# Antibody changes against a DUF370 domain-containing protein

The target was a DUF370 domain-containing protein from Bacillota: MYLHLGGDRLVLLSQVVAIMEAGSSAMRAYAARAEAEGKLDPCRDGQVHAYVVTRDRVYASAISAATLQRRAVLAGRGLLNEG

The starting antibody Fv, numbered sequentially along each chain, was: VH: EVQLQQSGPELVQPGASVKISCKTSGYTSNIYLMHWVKQSHGKSLEWIGGIGLEVDVTSYKQSFKDKATLTVDKSSSTAYMELNSLTSEDSAVYYCATSGFLYWGQGTLVTVSA VL: DILLTQSPAILSVSPGERVSFSCRASQSIDDRLHWFQQRINGSPRLLIEYASRSISGIPSRFSGSGSGTDFTLTINSVESEDIADYYCQQSYNGPRTFGSGTKLEIK

Folding the sequences together gives this model.
């Protein structure tokens, strides 16, 4: 099961550790540190609203944390991937 | 559109210091670091380090920790790199680049004369 | 530091030909391999990130593939504007490193 992050990016749901709302200086510093270490997967499709944290990478997303959390629940139930 | 404008070429003597500037325009919230990259003539690119444009984060490649100093003037949206104790091995083109290396400055040629 | 080996050093092709650039990492770097173009007297330009992810504004004739240690940049049909040096960069571990580059020439 995959969590869709926008802009043709997706992450395996089982790898997601946390979904964090963006906007604080602390989260911007966290993202800057992640980029310096090569761990930041950047957002190229808008202003960043959330970070999806996995064990090996931090994904910046233009989709809100609330929306991504809802998608994670629905993806775990198999509702987002209908063909 | 983000644009990066670097300061002009420098001709300097061995042992001197030089300070290169990189001014940004068209800032977006997706820019976390300004990266600095060295390219010696006829050689590949080498990452020097990165500095946060809006946050207090600075990171250096170990081999450049004693050579380069990165600073930012937030009021002018300008990043700086100072190179100290210059030798002929420091002669190169130096680039600044934004997060993810999506936007690059035009490069600054530094020539260390004998 | 992770070593990136690019081969060959020079590729010579005719316009319209398909060309592939090789980048091999000294250890597995998952998909954390990025491709750059640098034209003569120009700055590097990001072509492909994360092995195969396209970048807005880059012609669709450029594509990337690979994971682990072996990575390929492909130009499906070479144009004269593609004359440049091509570099790979890894962002997996330690300081970011670049390959030594491959020069593309037109016959």
């Amino acid at each position: 099961m995959y969590l869709h992050l926008g802009g043709d990016r997706l992450v395996l749901l089982s790898q997601v550790v946390a979904i964090m709302e963006a906007g604080s200086s602390a989260m911007r510093a966290y993202a800057a540190r992640a980029e310096a270490e090569g761990k930041l997967d950047p957002c190229r499709d808008g202003q960043v609203h959330a970070y999806v944290v996995t064990r090996d990478r931090v994904y910046a997303s233009a989709i809100s944390a609330a929306t991504l959390q809802r998608r994670a629940v629905l993806a775990g139930r198999g509702l987002l991937n209908e063909g | 559109e983000v644009q990066l404008q670097q300061s002009g070429p420098e001709l300097v003597q061995p042992g001197a210091s030089v300070k290169i500037s990189c001014k940004t325009s068209g800032y977006t919230s997706n820019i976390y670091l300004m990266h600095w990259v060295k390219q010696s003539h006829g050689k590949s690119l080498e990452w020097i380090g990165g500095i946060g444009l809006e946050v207090d984060v600075t990171s250096y490649k170990q081999s450049f920790k004693d050579k380069a100093t990165l600073t930012v003037d937030k009021s002018s949206s300008t990043a700086y790199m100072e190179l100290n104790s210059l030798t002929s091995e420091d002669s190169a083109v130096y680039y600044c680049a934004t997060s993810g290396f999506l936007y690059w400055g035009q490069g600054t040629l530094v020539t260390v004369s004998a | 530091d992770i070593l990136l080996t690019q081969s060959p050093a020079i590729l010579s092709v005719s316009p319209g030909e398909r060309v592939s650039f090789s980048c091999r990492a000294s250890q597995s770097i998952d998909d954390r391999l990025h491709w750059f173009q640098q034209r003569i007297n120009g700055s590097p330009r990001l072509l492909i990130e994360y092995a195969s992810r396209s970048i807005s504004g880059i012609p669709s004739r450029f594509s990337g593939s690979g994971s682990g240690t072996d990575f390929t940049l492909t130009i499906n049909s070479v144009e004269s504007e593609d004359i440049a040096d091509y570099y790979c960069q890894q962002s997996y571990n330690g300081p970011r490193t670049f390959g030594s580059g491959t020069k593309l020439e037109i016959k």

Nothing was measured in a laboratory: every structure and every effect described here was a computer prediction.

## Light-chain Y to W at position 50 and R to L at position 96

Predicted affinity fell with these changes. Light-chain W50 lay against target D41 and P42 but lacked tyrosine's hydrogen bond to the target L40 backbone and its contact with R57. Light-chain L96 could not replace arginine's bond to the target E35 backbone. Either loss could have mattered, and the starting antibody remained the working design.

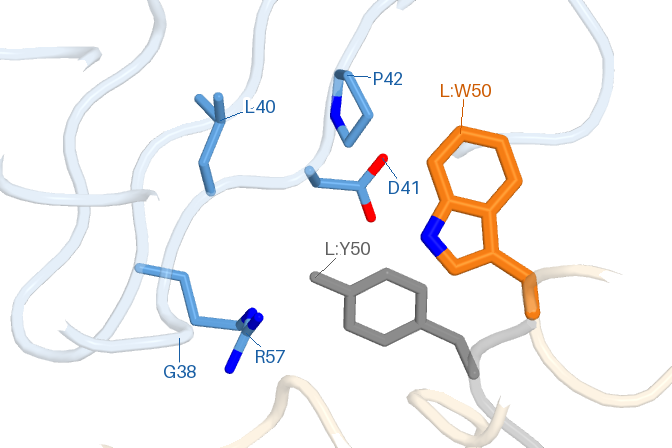
Light-chain Y (gray) to W (orange) at position 50, with target L40, D41, P42 and R57 in blue. Each close-up shows one of several predicted models, with close polar atoms joined by dashes; the text counts only contacts that most of the models share.

## Heavy-chain S to T at position 99 and light-chain D to N at position 31

Computed binding went up, and this mutant became the working design. Heavy-chain T99 exchanged serine's hydrogen bond to target E35 for packing against E35 and P42, while light-chain R96 gained a salt bridge to target E35. Light-chain N31 gave up a bridge to target R57, but light-chain D30 no longer sat near the similarly charged target D56. Closer packing or reduced repulsion may have helped.

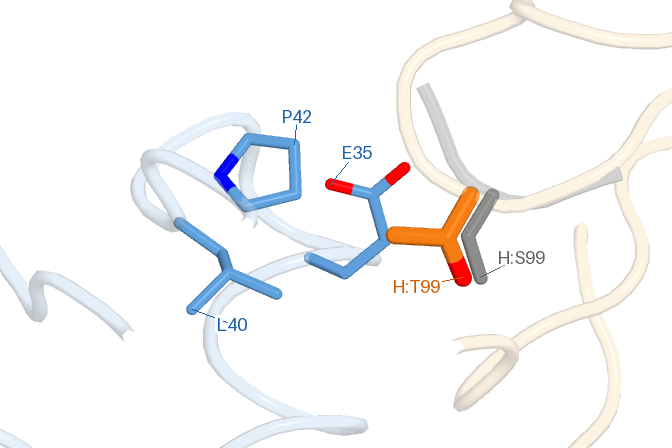
Heavy-chain S to T at position 99, beside target E35, L40 and P42.

## Heavy-chain I to L at position 31 and light-chain S to I at position 91

This pair was predicted to impair binding. Light-chain S91 had fitted against target G38 and made a backbone hydrogen bond with target R57; isoleucine, perhaps too bulky, only grazed both. Heavy-chain L31 found no lasting partner, and neighbouring heavy-chain S29 and N30 lost bonds to target R28 and G46.

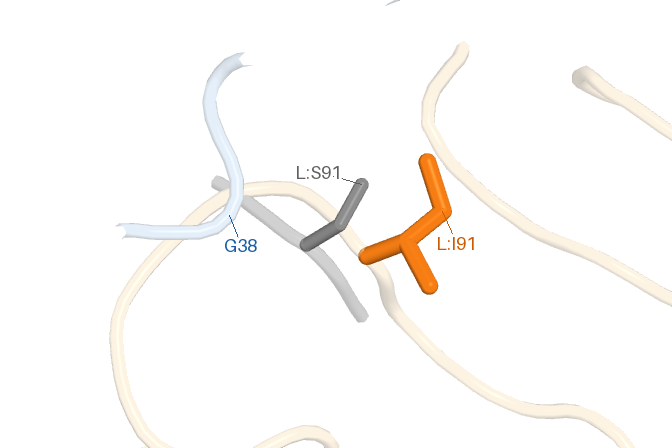
Light-chain S to I at position 91, beside target G38.

## Heavy-chain E to D at position 54 and T to Y at position 99

Predicted affinity rose, and both changes were kept. Heavy-chain D54 preserved the salt bridge to target R28. Heavy-chain Y99 left threonine's partners, target E35 and P42, to hydrogen-bond with the target C43 backbone and rest against R44, which it also bonded through its own backbone. This hold on the target loop plausibly outweighed contacts lost elsewhere, although neither change was tested alone.

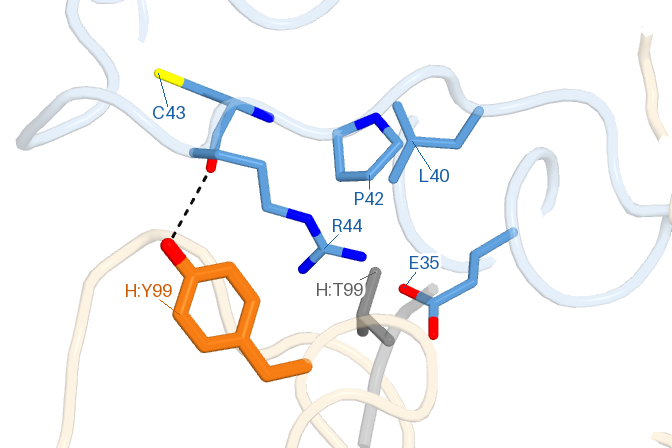
Heavy-chain T to Y at position 99, near target E35, P42, C43 and R44.

## Heavy-chain Y to S at position 99 and light-chain N to S at position 93

Computed binding went down. Heavy-chain S99 lost tyrosine's hold on target C43 and R44 and scarcely reached E35. Light-chain N93 had only brushed target K39, so the missing tyrosine was the likelier cause.

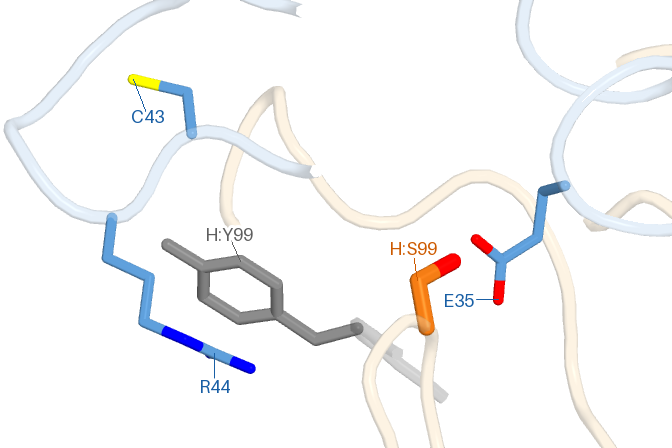
Heavy-chain Y to S at position 99, near target E35, C43 and R44.

## Light-chain R to D at position 32

This single change was predicted to improve binding and joined the working design. Arginine had pressed one positive charge against another, target R57, whereas aspartate formed a salt bridge with it. Light-chain N31 and Y50 also gained contacts with target R57, suggesting that relieving the repulsion let it settle against the antibody.

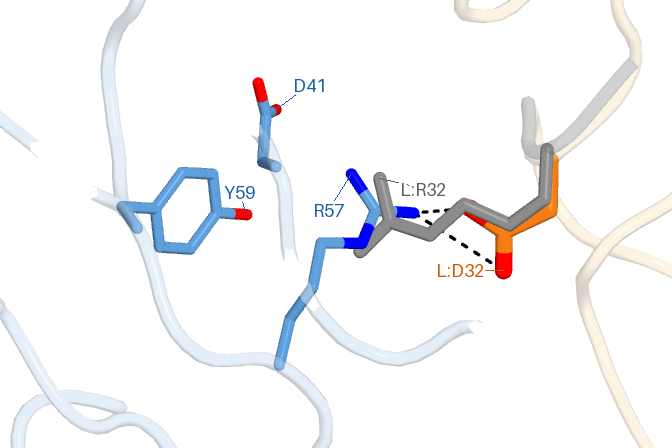
Light-chain R to D at position 32, with target D41, R57 and Y59.

## Heavy-chain S to K at position 59 and light-chain N to L at position 31

Predicted affinity held about level, and neither change was kept. Heavy-chain K59 reached further than serine, meeting target A36 and forming a salt bridge with E37. Nonpolar light-chain L31, however, lost asparagine's hydrogen bond to target R57. Gain and loss may have cancelled, or both may have been minor.

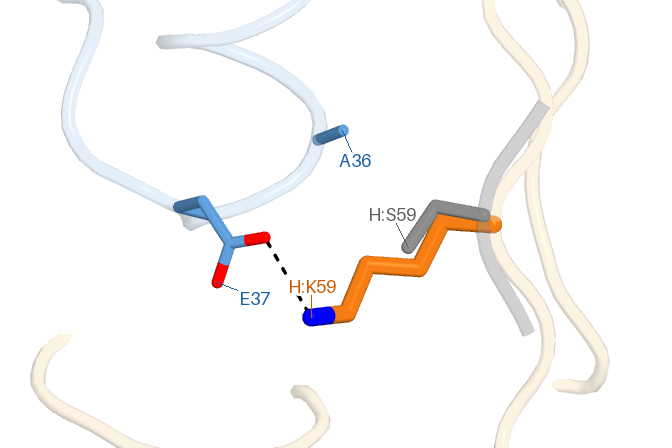
Heavy-chain S to K at position 59, beside target A36 and E37.

## Heavy-chain I to Y at position 31 and L to D at position 102

Computed binding went down sharply. Heavy-chain Y31 lost the backbone hydrogen bond to target R28, and heavy-chain S29 let go of target R28 and V48. Heavy-chain D102 replaced leucine's packing against target R44 with a salt bridge. Removing water from a charged group is costly, and the bridge may not have repaid that cost.

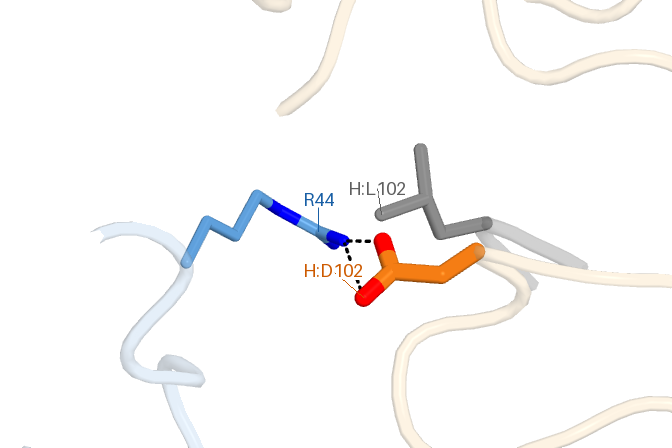
Heavy-chain L to D at position 102, beside target R44.

## Heavy-chain N to I at position 30 and G to Y at position 100

This mutant's predicted affinity fell. Heavy-chain Y100 added contacts with target E35, L40 and P42. Heavy-chain I30, though, lost asparagine's contact with target C43 and its bond to the G46 backbone, and its neighbours shed hydrogen bonds too. The added packing apparently could not replace this polar network.

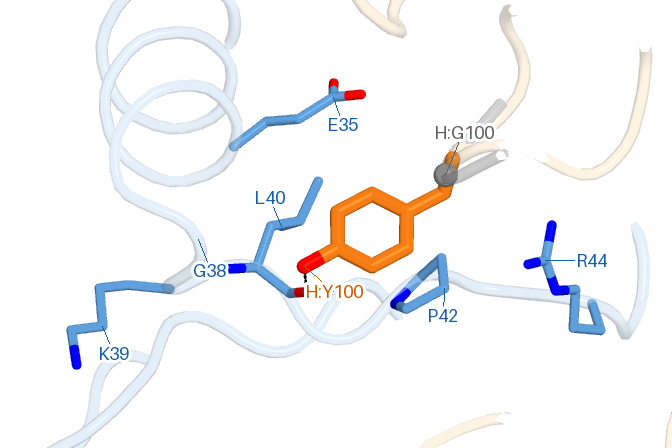
Heavy-chain G to Y at position 100, near target E35, L40, P42 and R44.

## Heavy-chain H to N at position 35 and L to D at position 102

A large fall in predicted affinity followed. Heavy-chain H35 had touched and hydrogen-bonded to target E35, which the shorter asparagine hardly reached. Heavy-chain D102 again paired with target R44. Its presence in two steep declines made it suspect, though it was never tested alone.

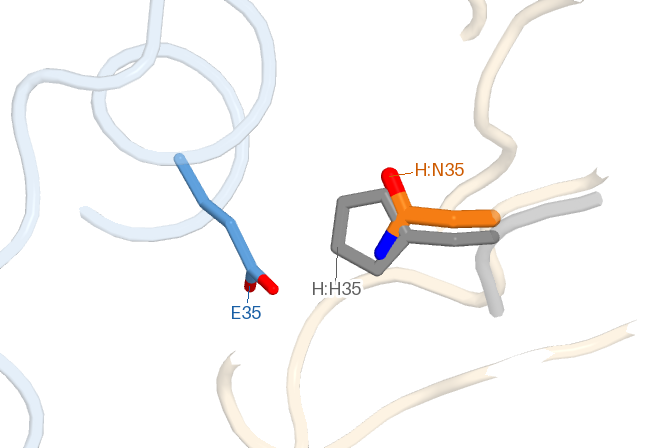
Heavy-chain H to N at position 35, beside target E35.

## Heavy-chain V to F at position 55 and light-chain Y to L at position 50

Together these were predicted to impair binding. Heavy-chain F55 kept valine's contacts with target R28 and A29 and added A32. Light-chain L50 lost the bond to the target L40 backbone and most contact with D41 and R57. As with tryptophan earlier, the missing tyrosine hydroxyl offered a likely explanation.

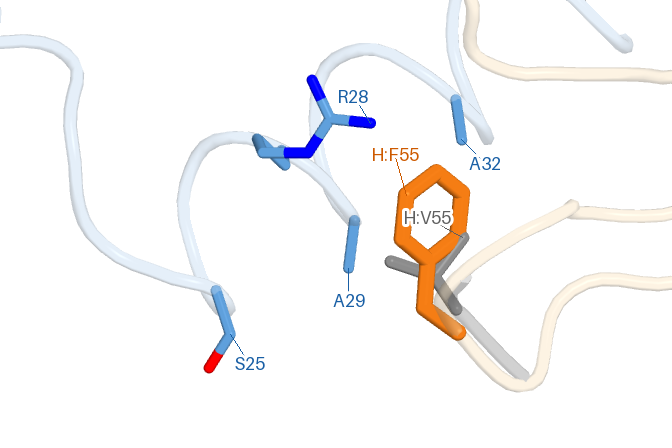
Heavy-chain V to F at position 55, near target R28, A29 and A32.

## Heavy-chain Y to G at position 32 and L to G at position 102

With two glycines, computed binding went down. Heavy-chain Y32 had nestled among target R28, A31, A32, L40 and Y51, hydrogen-bonding to the last; glycine had no side chain to fill that space. Heavy-chain G102 likewise surrendered most contact with target R44. Lost packing at either site could have been responsible.

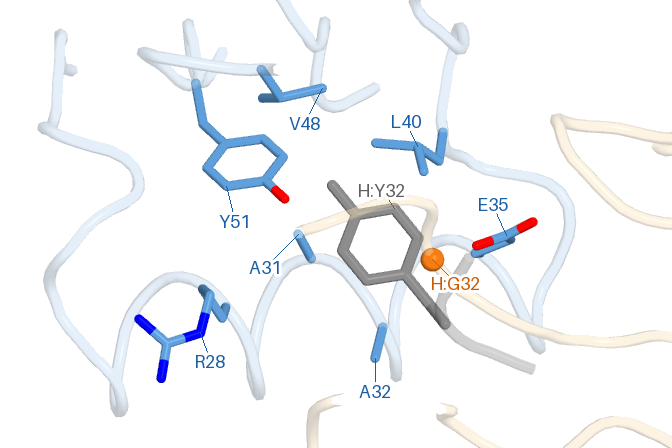
Heavy-chain Y to G at position 32, among target R28, A31, A32, L40 and Y51.

## Heavy-chain I to E at position 31 and V to I at position 55

Predicted affinity was essentially unchanged, so the working design stood. Heavy-chain E31 traded a backbone bond to target R28 for contact with V48, and the larger heavy-chain I55 additionally reached target A32. Heavy-chain Y32 gained contacts while heavy-chain S29 and N30 lost hydrogen bonds, possibly an even exchange.

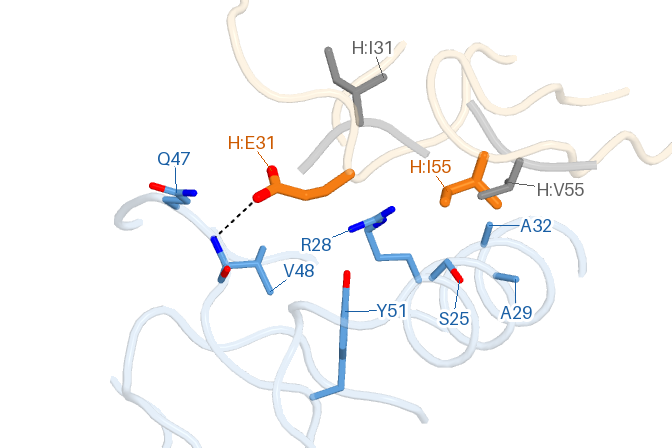
Heavy-chain I to E at position 31 and V to I at position 55, near target R28, A32 and V48.

## Light-chain N to D at position 31

Restoring aspartate left computed binding about the same, and asparagine was retained. A salt bridge replaced the hydrogen bond to target R57. With light-chain D32 already paired to that arginine, a second negative charge may have had little to add.

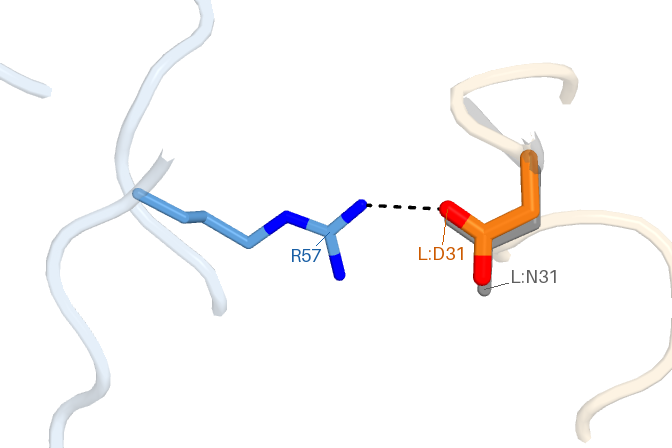
Light-chain N to D at position 31, beside target R57.

## Heavy-chain S to Q at position 29 and light-chain D to Q at position 32

These changes made no clear difference to predicted affinity and were dropped. Heavy-chain Q29 kept its backbone bond to target R28 and bonded to Q47 instead of V48. Light-chain Q32 replaced the salt bridge to target R57 with a hydrogen bond and packing, suggesting that a neutral partner could suffice.

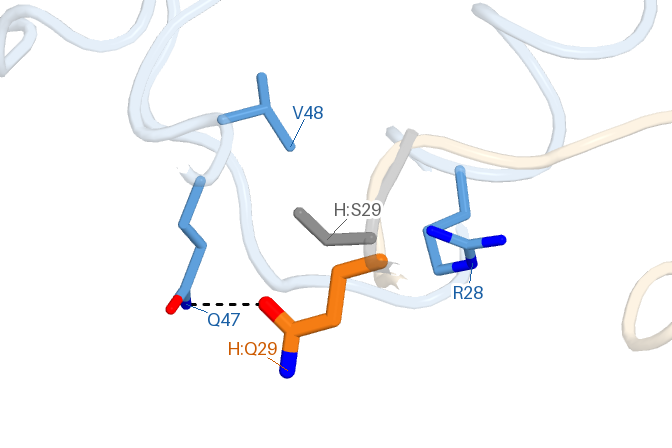
Heavy-chain S to Q at position 29, near target R28, Q47 and V48.

## Heavy-chain S to N at position 59

Computed binding stayed roughly level, and serine remained. Asparagine lay against target A36 and bonded to its backbone, where serine had made only glancing contact. Heavy-chain S29 meanwhile lost its bond to target V48. As with lysine here, extra contact brought no evident benefit.

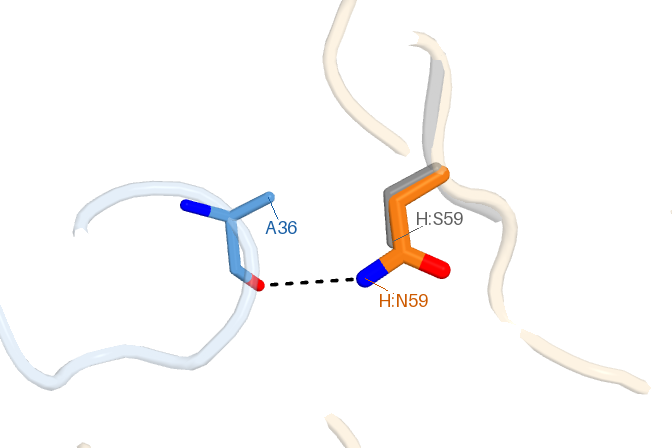
Heavy-chain S to N at position 59, beside target A36.

## Light-chain N to P at position 31 and D to S at position 32

Predicted affinity hardly moved, and the mutant was not adopted. Light-chain P31 leaned on target R57 and light-chain S32 only skimmed it, so both the hydrogen bond and the salt bridge were gone. The earlier gain at position 32 therefore probably owed more to removing arginine than to adding an acid.

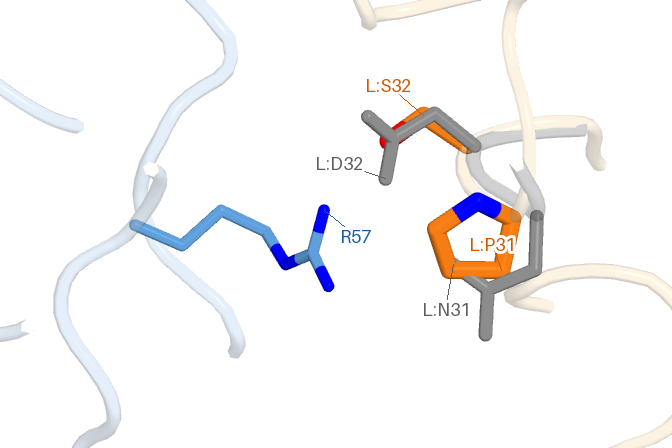
Light-chain N to P at position 31 and D to S at position 32, beside target R57.

## The changes carried forward

The best design combined heavy-chain E to D at position 54 and S to Y at position 99 with light-chain D to N at position 31 and R to D at position 32. Its predicted affinity was far above that of the start, and its interface was modelled with confidence.

Its sequence was: VH: EVQLQQSGPELVQPGASVKISCKTSGYTSNIYLMHWVKQSHGKSLEWIGGIGLDVDVTSYKQSFKDKATLTVDKSSSTAYMELNSLTSEDSAVYYCATYGFLYWGQGTLVTVSA VL: DILLTQSPAILSVSPGERVSFSCRASQSIDNDLHWFQQRINGSPRLLIEYASRSISGIPSRFSGSGSGTDFTLTINSVESEDIADYYCQQSYNGPRTFGSGTKLEIK

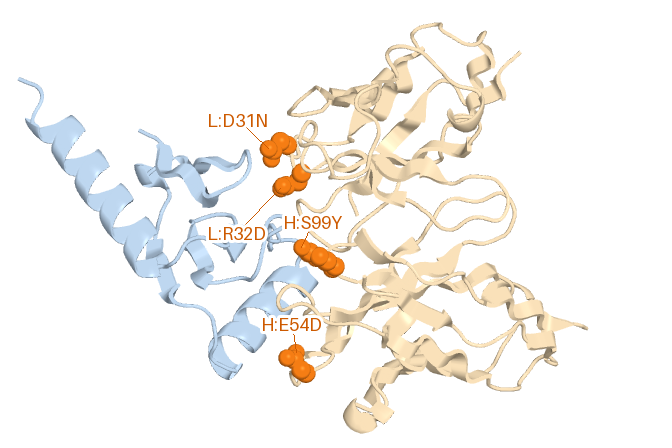
The final complex, with the target pale blue, the antibody pale orange and the changed side chains as orange spheres.

On the heavy chain, the predictions favored tyrosines at position 32, between the target helix and Y51, and at position 99, against target C43 and R44. They also favored keeping heavy-chain H35 as a hydrogen-bond partner for target E35, polar heavy-chain N30 at the target G46 backbone, and nonpolar heavy-chain L102 against target R44. Either acid at heavy-chain position 54 paired with target R28. Most of these preferences rested on paired changes and remained inferences.

On the light chain, the predictions favored Y50 and R96 for bonding to the target backbone, a small residue at position 91, and an acidic or neutral polar residue at position 32. They argued against arginine there, facing target R57, against aspartate at heavy-chain position 102, and against trading hydrogen bonds to the target backbone for nonpolar bulk.